Student: What surface of the iron donor protein CyaY does this antibody Fv cover?

Target: MLDETTFRRESDRALEALKQSLIAAEEESEAFEAEENNGVLNILFEDGTSKFVLTPNTPVRQLWISATSTSFKLEWSESASAFVLPKTGEDLKTLTQRLLREHLNDATITLA

Starting design: VH: QITLKESGPTLVKPTQTLTLTCTFSGFILSFRSVGISWIRQPPGKALEWLASINYEDEKYYNPSLKSRLTVTKDTSKNQVVLTMTNMDPVDTATYYCARARRGRFNYWGQGTLVTVSS VL: DIQMTQSPSSLSTSVGDRVTITCRASQDLSNKVAWYQQKPGKAPKLLIYDASFLRSGVASRFSGSGSGTDFTFTISSLQPEDVATYFCQQTYDILSTFGQGTKLEIK

The predicted pose of the binder on its target:
């Protein structure tokens, strides 16, 4: 289990990197907008009601993604030096890209 | 796909009010980070931001010109309107409307030259 | 009112040369600077945002760097089509301001 200080540093780093990738992708897509509020990263969509919510959960050392009706819980992988979804091995950026592509039905969405 | 176009008079007399319309297409005004801005450029000179309006109808004006500027929008027509009162020859410039995202202007209209002359 | 001081005001150099243009802000902007290219008779074109991020579709010879008050725009190898006026913009404050521009010409 990652110590709390390391978890906070690495989760902040991962969420910030994802936010920058989302902002760059906004320039191409026009279909979503990243918004950060108090350590929570939201991805808002055109319908005004659906969103993805990305937040650290420090007590359990996980990064959580709520993608409409489905939630995902990423755990720190020492071998990958990243938060990954244990079932698939996807890191935060790869998972978020897949979820965006599925939600928007747009396989061209790329998070760099 | 994203386009903006300025329309309005190209010649205005001193003291008159200038009204310019920006007609846009290919994007939505439903995100907080997106807005329409007016920027002008006197011939051979620097760009000067004039006014901005966003999705939530928040309006921002250049402080040095605020008393002369009004910006409004009509989202049903995809239009933003700039009104500038008491025009003077020094206001001769190319006037642009631009789509702002997160404060930067990523799409611009072609601009319209407005000459203020007797 | 945030002032953006851009230098040089004009520059003449050769195809293939490295071009450097600087912008200094009157206050700390973090990374909130954008760079534009404007060709005669045309609207400006956004090249770089947040100091160093290249807009999609912009040639890789263009780059930006800096944070705080000092910002740099670079063309690694000047091409004939890069003849234009270049300017910076602070995007830190909604009351946006621009540098005065740098006219770039080829010898």
């Amino acid at each position: 289990m990652l110590d709390e200080t390391t978890f906070r540093r690495e989760s902040d780093r991962a969420l910030e990197a994802l936010k920058q990738s989302l902002i760059a992708a906004e320039e191409e897509s026009e279909a979503f907008e990243a918004e950060e509020n108090n350590g929570v990263l939201n991805i808002l969509f055109e319908d005004g009601t659906s969103k993805f919510v990305l937040t650290p959960n420090t007590p359990v050392r996980q990064l959580w993604i709520s993608a409409t009706s489905t939630s995902f819980k990423l755990e720190w992988s020492e071998s990958a030096s990243a938060f990954v979804l244990p079932k698939t091995g996807e890191d935060l950026k790869t998972l978020t890209q897949r979820l965006l592509r599925e939600h928007l039905n747009d396989a061209t969405i790329t998070l760099a | 796909q994203i386009t903006l176009k300025e329309s309005g008079p190209t010649l205005v007399k001193p003291t008159q009010t200038l009204t310019l319309t920006c007609t846009f297409s290919g994007f939505i005004l439903s995100f907080r980070s997106v807005g329409i801005s007016w920027i002008r450029q006197p011939p051979g000179k620097a760009l000067e931001w004039l006014a901005s309006i966003n999705y939530e109808d928040e309006k921002y004006y250049n402080p040095s010109l605020k008393s002369r500027l009004t910006v409004t929008k009509d989202t049903s027509k995809n239009q933003v309107v700039l009104t500038m009162t008491n025009m003077d020859p020094v206001d001769t410039a190319t006037y642009y409307c631009a789509r702002a995202r997160r404060g930067r202007f990523n799409y611009w209209g072609q601009g319209t030259l407005v000459t203020v002359s007797s | 009112d945030i002032q953006m001081t851009q230098s040089p005001s004009s520059l003449s150099t050769s195809v293939g040369d490295r071009v450097t243009i600087t912008c200094r802000a009157s206050q700390d902007l973090s990374n909130k600077v954008a760079w534009y290219q404007q060709k005669p008779g045309k609207a400006p074109k956004l090249l770089i945002y947040d100091a160093s991020f290249l807009r999609s579709g912009v040639a890789s010879r263009f780059s930006g760097s800096g944070s705080g008050t000092d910002f740099t725009f670079t063309i690694s190898s000047l091409q004939p089509e890069d003849v234009a006026t270049y300017f910076c913009q602070q995007t830190y404050d909604i009351l946006s301001t621009f540098g005065q521009g740098t006219k770039l010409e080829i010898k």

Tutor: An acidic patch running from a helix (Q20 to E28) through a loop into a strand (F32 to E35), plus L44, F45 and E46. Numbering is sequential along each chain. Binder residues carry HC or LC, for heavy or light chain; the rest are the target's. All structures are predicted, and each mutation's effect is inferred from a computed interface score, not measured.

Student: The first step changes HC R to H at position 32, HC R to A at 102 and LC S to N at 56. What happens?

Tutor: HC R32 pairs with E35; HC R102 contacts I23, E26 and the A34 backbone; LC S56 hydrogen-bonds to E28. The variant is far inferior by the score and has no reliable pose. Losing two salt bridges may contribute.

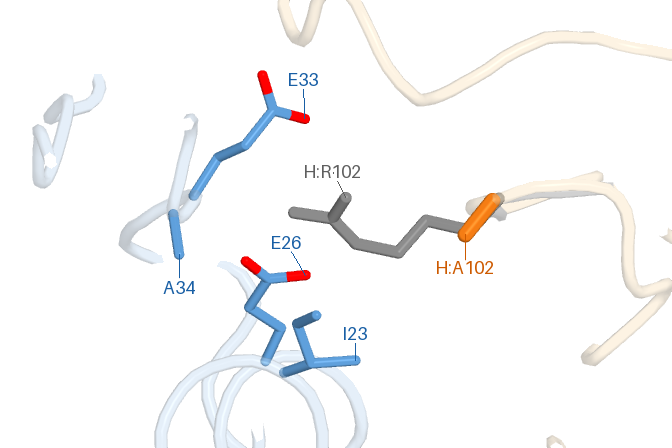
HC R to A at position 102, overlaid on the earlier pose near I23, E26 and A34, with the old side chain gray, the new orange and the target blue. In every panel, a dashed line is a polar contact in that particular model; the text goes by what most predictions agree on, which may be fewer bonds.

Student: What about HC I to N at position 28, F to I at 31 and R to H at 104?

Tutor: HC I28 grazes E46, HC F31 nestles against A31 to E33 and L44 to E46, and HC R104 pairs with E27. This is far inferior too. Its placement is uncertain, possibly from lost aromatic packing and charge.

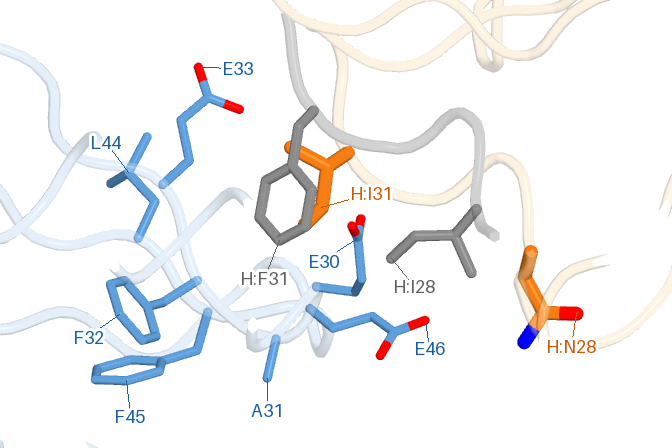
HC F to I at position 31 and I to N at 28, near F32, L44 and E46.

Student: And HC F to L at position 31, HC N to L at 106 and LC S to D at 56?

Tutor: HC F31 lies across both strands, HC N106 hydrogen-bonds to E27, and LC S56 to E28. The result is far inferior, without a dependable pose. Leucine may replace the ring poorly, and aspartate could repel E28.

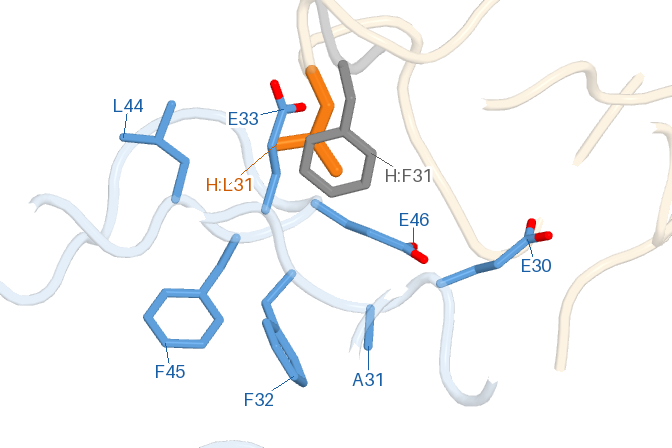
HC F to L at position 31, near F32, L44 and F45.

Student: HC S to Y at position 30, F to D at 31 and R to N at 101?

Tutor: HC S30 brushes E46 beside the packed HC F31; HC R101 engages E26, E30, E33 and the F32 backbone. By the score, this is greatly inferior. No clear arrangement emerges, and a more negative binder probably suits these glutamates badly.

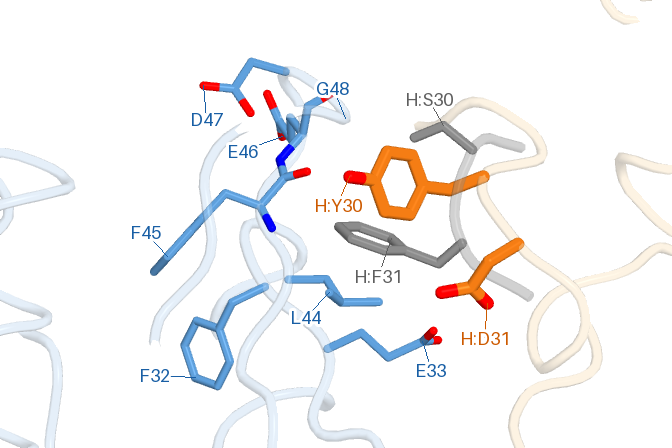
HC F to D at position 31 and S to Y at 30, overlaid on the earlier pose near L44 and E46.

Student: How about HC R to L at position 32, R to N at 101 and Y to L at 107?

Tutor: The arginines reach E35, E26, E30 and E33 between them, while HC Y107 skims E27. It comes out far inferior, with docking unresolved, plausibly because two positive charges disappear.

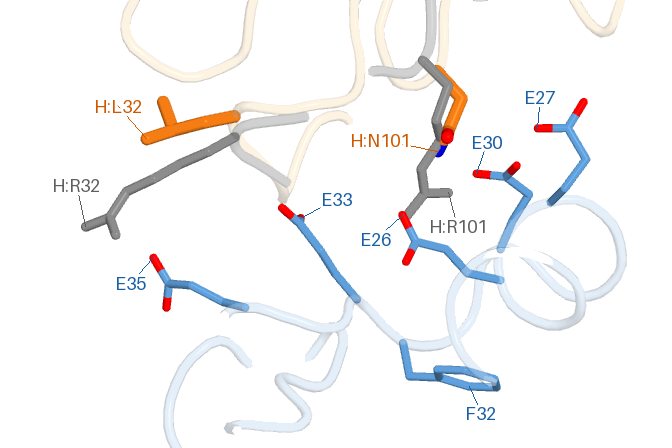
HC R to N at position 101 and R to L at 32, near E26, E33 and E35.

Student: HC I to K at position 28, alone?

Tutor: The isoleucine only grazes E46. Lysine is superior by the score, and this design becomes the incumbent. It also just grazes E46, but HC F27 now packs against E30, and HC R101 gains hydrogen bonds to the E26 and S29 backbones. Added positive charge may help.

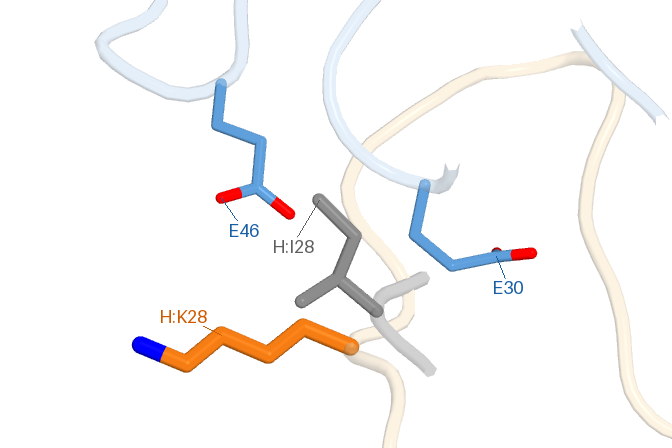
HC I to K at position 28, near E30 and E46.

Student: Next, HC R to H at position 102, with LC N to K at 31 and V to L at 33?

Tutor: HC R102 holds I23, E26 and A34; neither LC residue makes steady contact. This is inferior to the incumbent. Histidine still touches I23 and hydrogen-bonds to E26, but loses the salt bridge and A34 bond. That may matter here, as may the LC mutations.

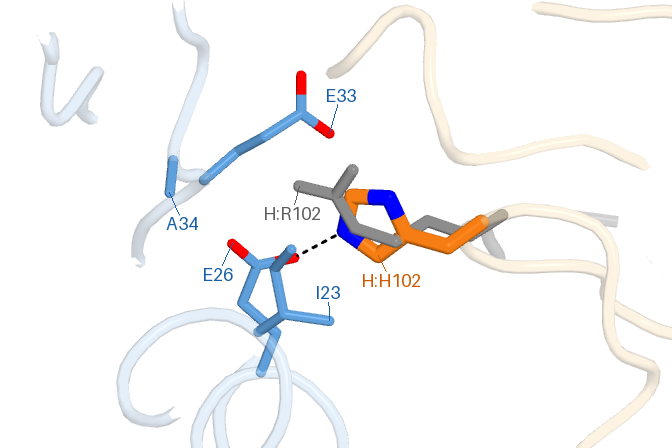
HC R to H at position 102, near I23, E26 and A34.

Student: Suppose HC G to L at position 35 accompanies HC R to H at 102 and LC N to K at 31?

Tutor: Only the arginine has lasting contacts, with I23, E26 and A34. Again the design is inferior. Histidine behaves as before, but both steps share two mutations, so neither can be singled out.

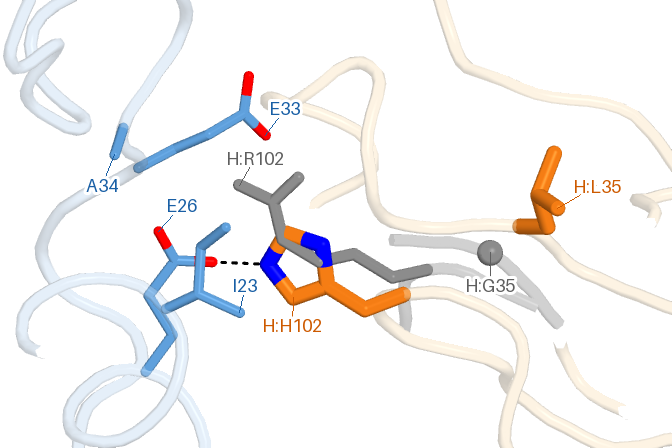
HC R to H at position 102 and G to L at 35, with I23 and E26.

Student: HC S to T at position 30, R to H at 101 and R to K at 102?

Tutor: HC S30 brushes E46, and both arginines pair with E26 and bond to target backbone. The variant proves far inferior and cannot be placed reliably. Histidine and lysine probably cannot reproduce that hydrogen-bond network.

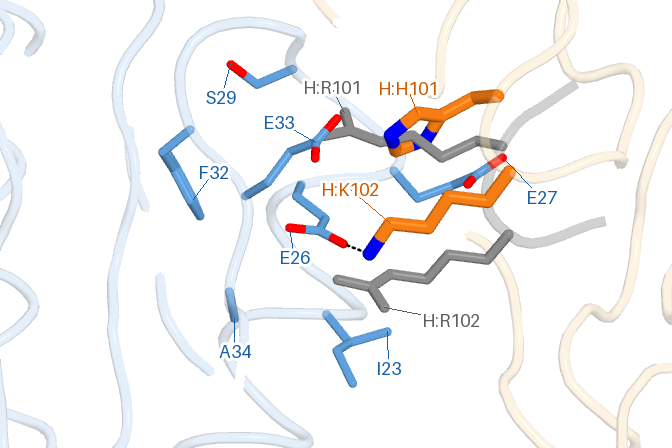
HC R to H at position 101 and R to K at 102, near E26, F32 and A34.

Student: What of HC S to Y at position 30, S to H at 33 and R to Q at 101?

Tutor: HC S30 skims E46, HC S33 hydrogen-bonds to E33, and HC R101 grips the E26, S29 and F32 backbones. This step is inferior. Tyrosine rests against E46 and histidine keeps the E33 bonds, but glutamine only bonds to E26, the likeliest cost.

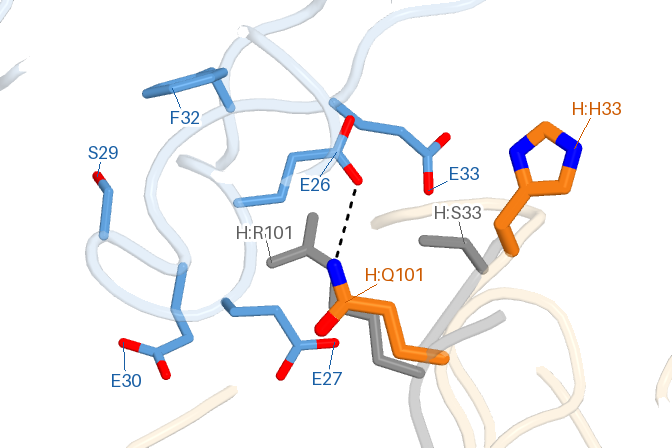
HC R to Q at position 101 and S to H at 33, near E26 and E33.

Student: HC R to K at position 32, HC V to M at 34 and LC F to Y at 53?

Tutor: In the incumbent, HC R32 merely brushes E33 and E35; the others lack steady contact. The combination is superior and carries forward. LC Y53 meets Q20, HC M34 grazes E30 and HC S30 bonds to E46, although HC R101 loses its E26 salt bridge. These additions may help, but no mutation is isolated.

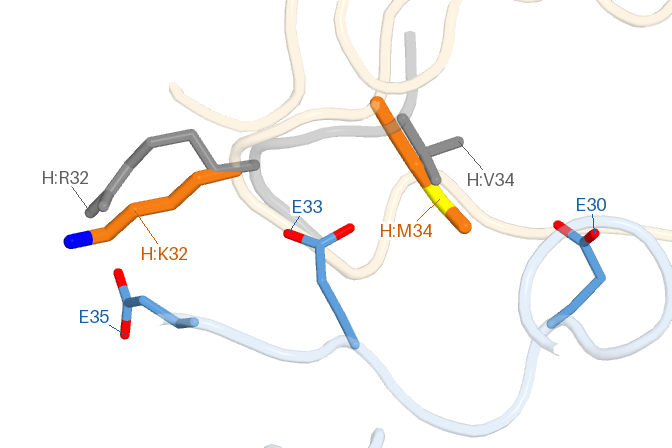
HC R to K at position 32 and V to M at 34, near E30, E33 and E35.

Student: Then HC G to L at position 26, F to Y at 31 and S to G at 33?

Tutor: HC G26 skims E30, HC F31 covers the strands, and HC S33 bonds to E33. Far inferior by the score, this variant has no trustworthy pose. Tyrosine's hydroxyl may fit poorly, or serine's may be missed.

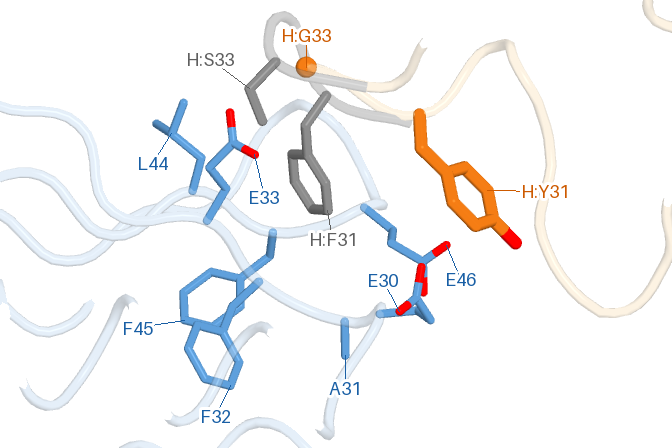
HC F to Y at position 31 and S to G at 33, overlaid on the earlier pose near E33 and L44.

Student: HC N to D at position 54, HC Y to V at 55 and LC L to I at 29?

Tutor: None touches the target consistently. The result is superior and becomes the incumbent. The replacements make no steady contact either, so contacts do not explain the gain.

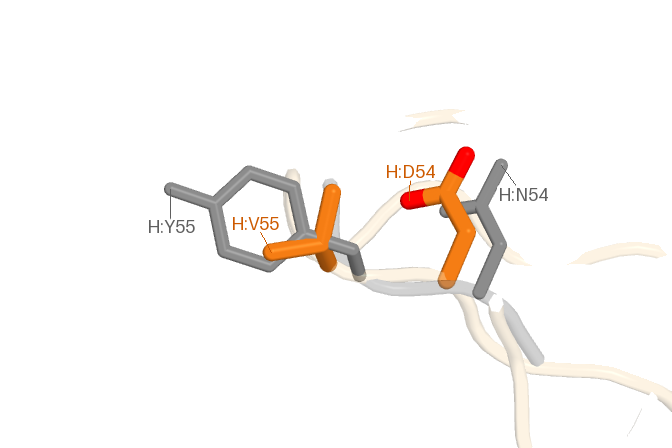
HC N to D at position 54 and Y to V at 55, with no target residue close enough to draw.

Student: And just HC S to Y at position 33?

Tutor: Serine bonds to E33 through both backbone and side chain. Tyrosine is inferior. It keeps the backbone bond and leans on E33, but the side-chain bond goes, as do HC F31's contact with L44 and HC S30's bond to E46. Its bulk may shift the loop, outweighing HC K32's new bonds to E33 and E35.

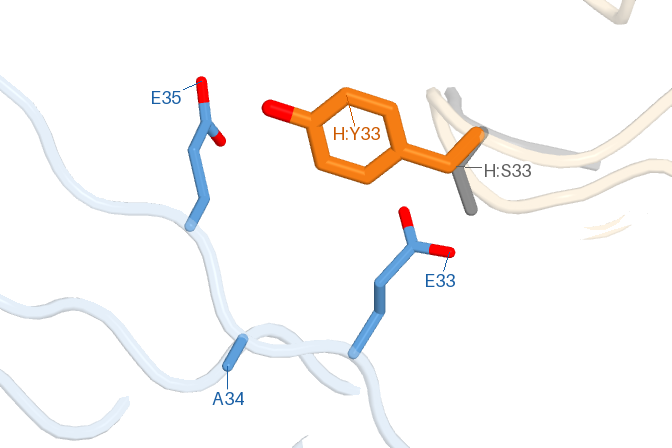
HC S to Y at position 33, near E33, A34 and E35.

Student: LC S to H at position 56?

Tutor: Serine touches and hydrogen-bonds to E28. The two designs are about level, so the incumbent stays. Histidine keeps only the packing, suggesting that this hydrogen bond is dispensable.

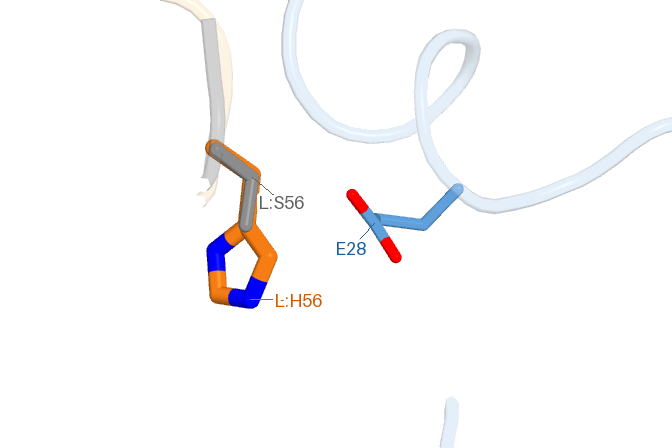
LC S to H at position 56, beside E28.

Student: What about HC F to V at position 31, with LC Y to Q at 49 and R to L at 55?

Tutor: HC F31 spans the strands, LC Y49 rests against E27, and LC R55 forms a salt bridge with it. This is far inferior, with no settled pose, perhaps because two contact areas suffer together.

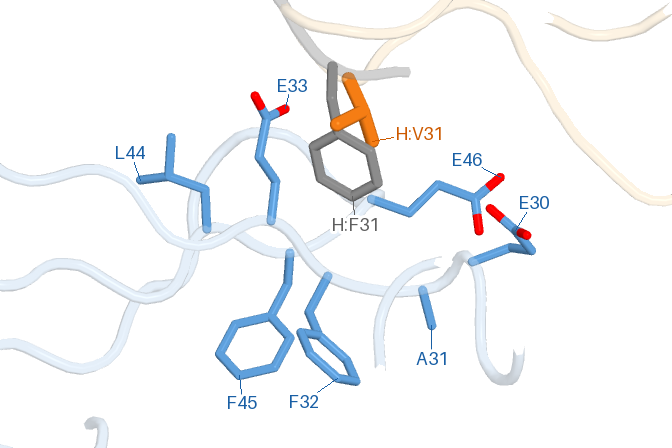
HC F to V at position 31, near F32, L44 and F45.

Student: HC K to T at position 28, R to H at 102 and R to W at 104?

Tutor: HC K28 grazes E46, HC R102 holds I23, E26 and A34, and HC R104 pairs with E27. The score is roughly unchanged, and the incumbent remains. Both new rings pack against I23, histidine bonds to E26, and HC K32 and HC R101 gain salt bridges. These contacts may offset the lost charges.

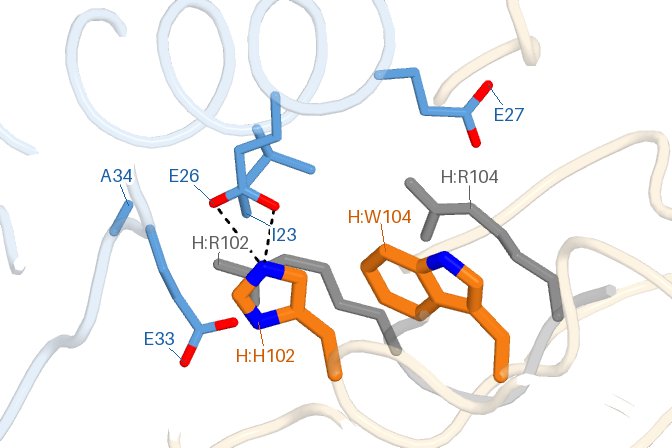
HC R to H at position 102 and R to W at 104, near I23, E26 and E27.

Student: HC G to Y at position 35, R to Y at 102 and R to Y at 104?

Tutor: The glycine has no steady contact; the arginines pair with E26 and E27. This design is far inferior. HC Y102 retains packing and hydrogen bonds, but HC Y104 hardly reaches I23, and HC R101 loses two backbone bonds while gaining a salt bridge. Lost charge may be poorly compensated, or HC Y35 may crowd the loops.

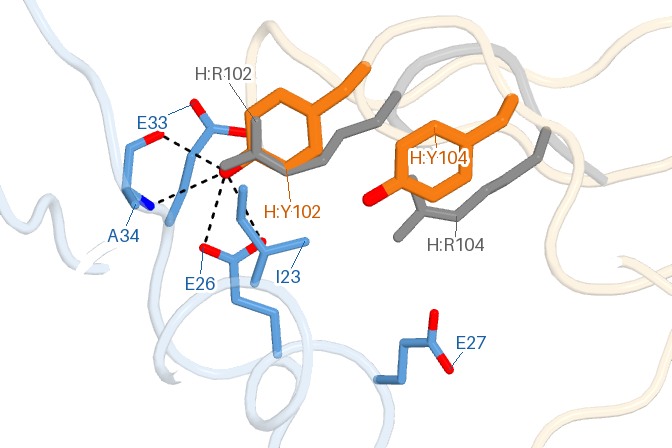
HC R to Y at positions 102 and 104, near I23, E26 and E27.

Student: Which design is best overall?

Tutor: The one from step 13, far superior to the start by the score, with a confidently predicted interface. It carries HC K28, K32, M34, D54 and V55, plus LC I29 and Y53.

Final design: VH: QITLKESGPTLVKPTQTLTLTCTFSGFKLSFKSMGISWIRQPPGKALEWLASIDVEDEKYYNPSLKSRLTVTKDTSKNQVVLTMTNMDPVDTATYYCARARRGRFNYWGQGTLVTVSS VL: DIQMTQSPSSLSTSVGDRVTITCRASQDISNKVAWYQQKPGKAPKLLIYDASYLRSGVASRFSGSGSGTDFTFTISSLQPEDVATYFCQQTYDILSTFGQGTKLEIK

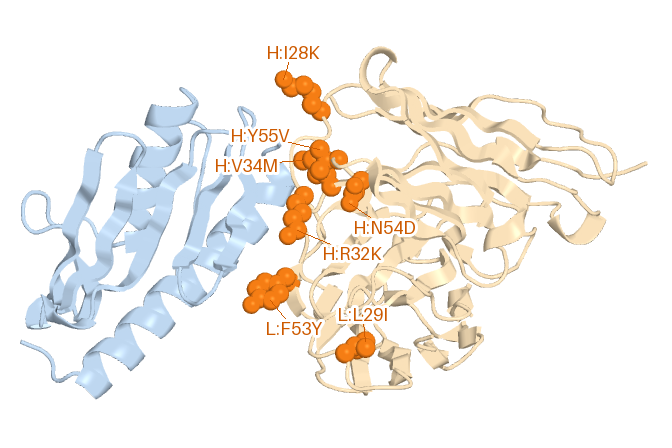
The final complex, with the target pale blue, the binder pale orange and mutated side chains as orange spheres.

Student: So what does this target want?

Tutor: The predictions favor positive charge around an aromatic anchor. HC F31 packs across the strands, small HC S33 bonds to E33, and HC R101 and HC R102 engage both glutamates and backbone. HC R99 pairs with E30, while HC R104 and LC R55 meet E27. Lysine at HC 28 is the only individually isolated gain, and LC 56 tolerates histidine.

They disfavor tyrosine at HC 33 and removing interface charge without compensating contacts. They also favor keeping phenylalanine at HC 31 and arginine at HC 101: every variant replacing either is inferior, although each carries other mutations too.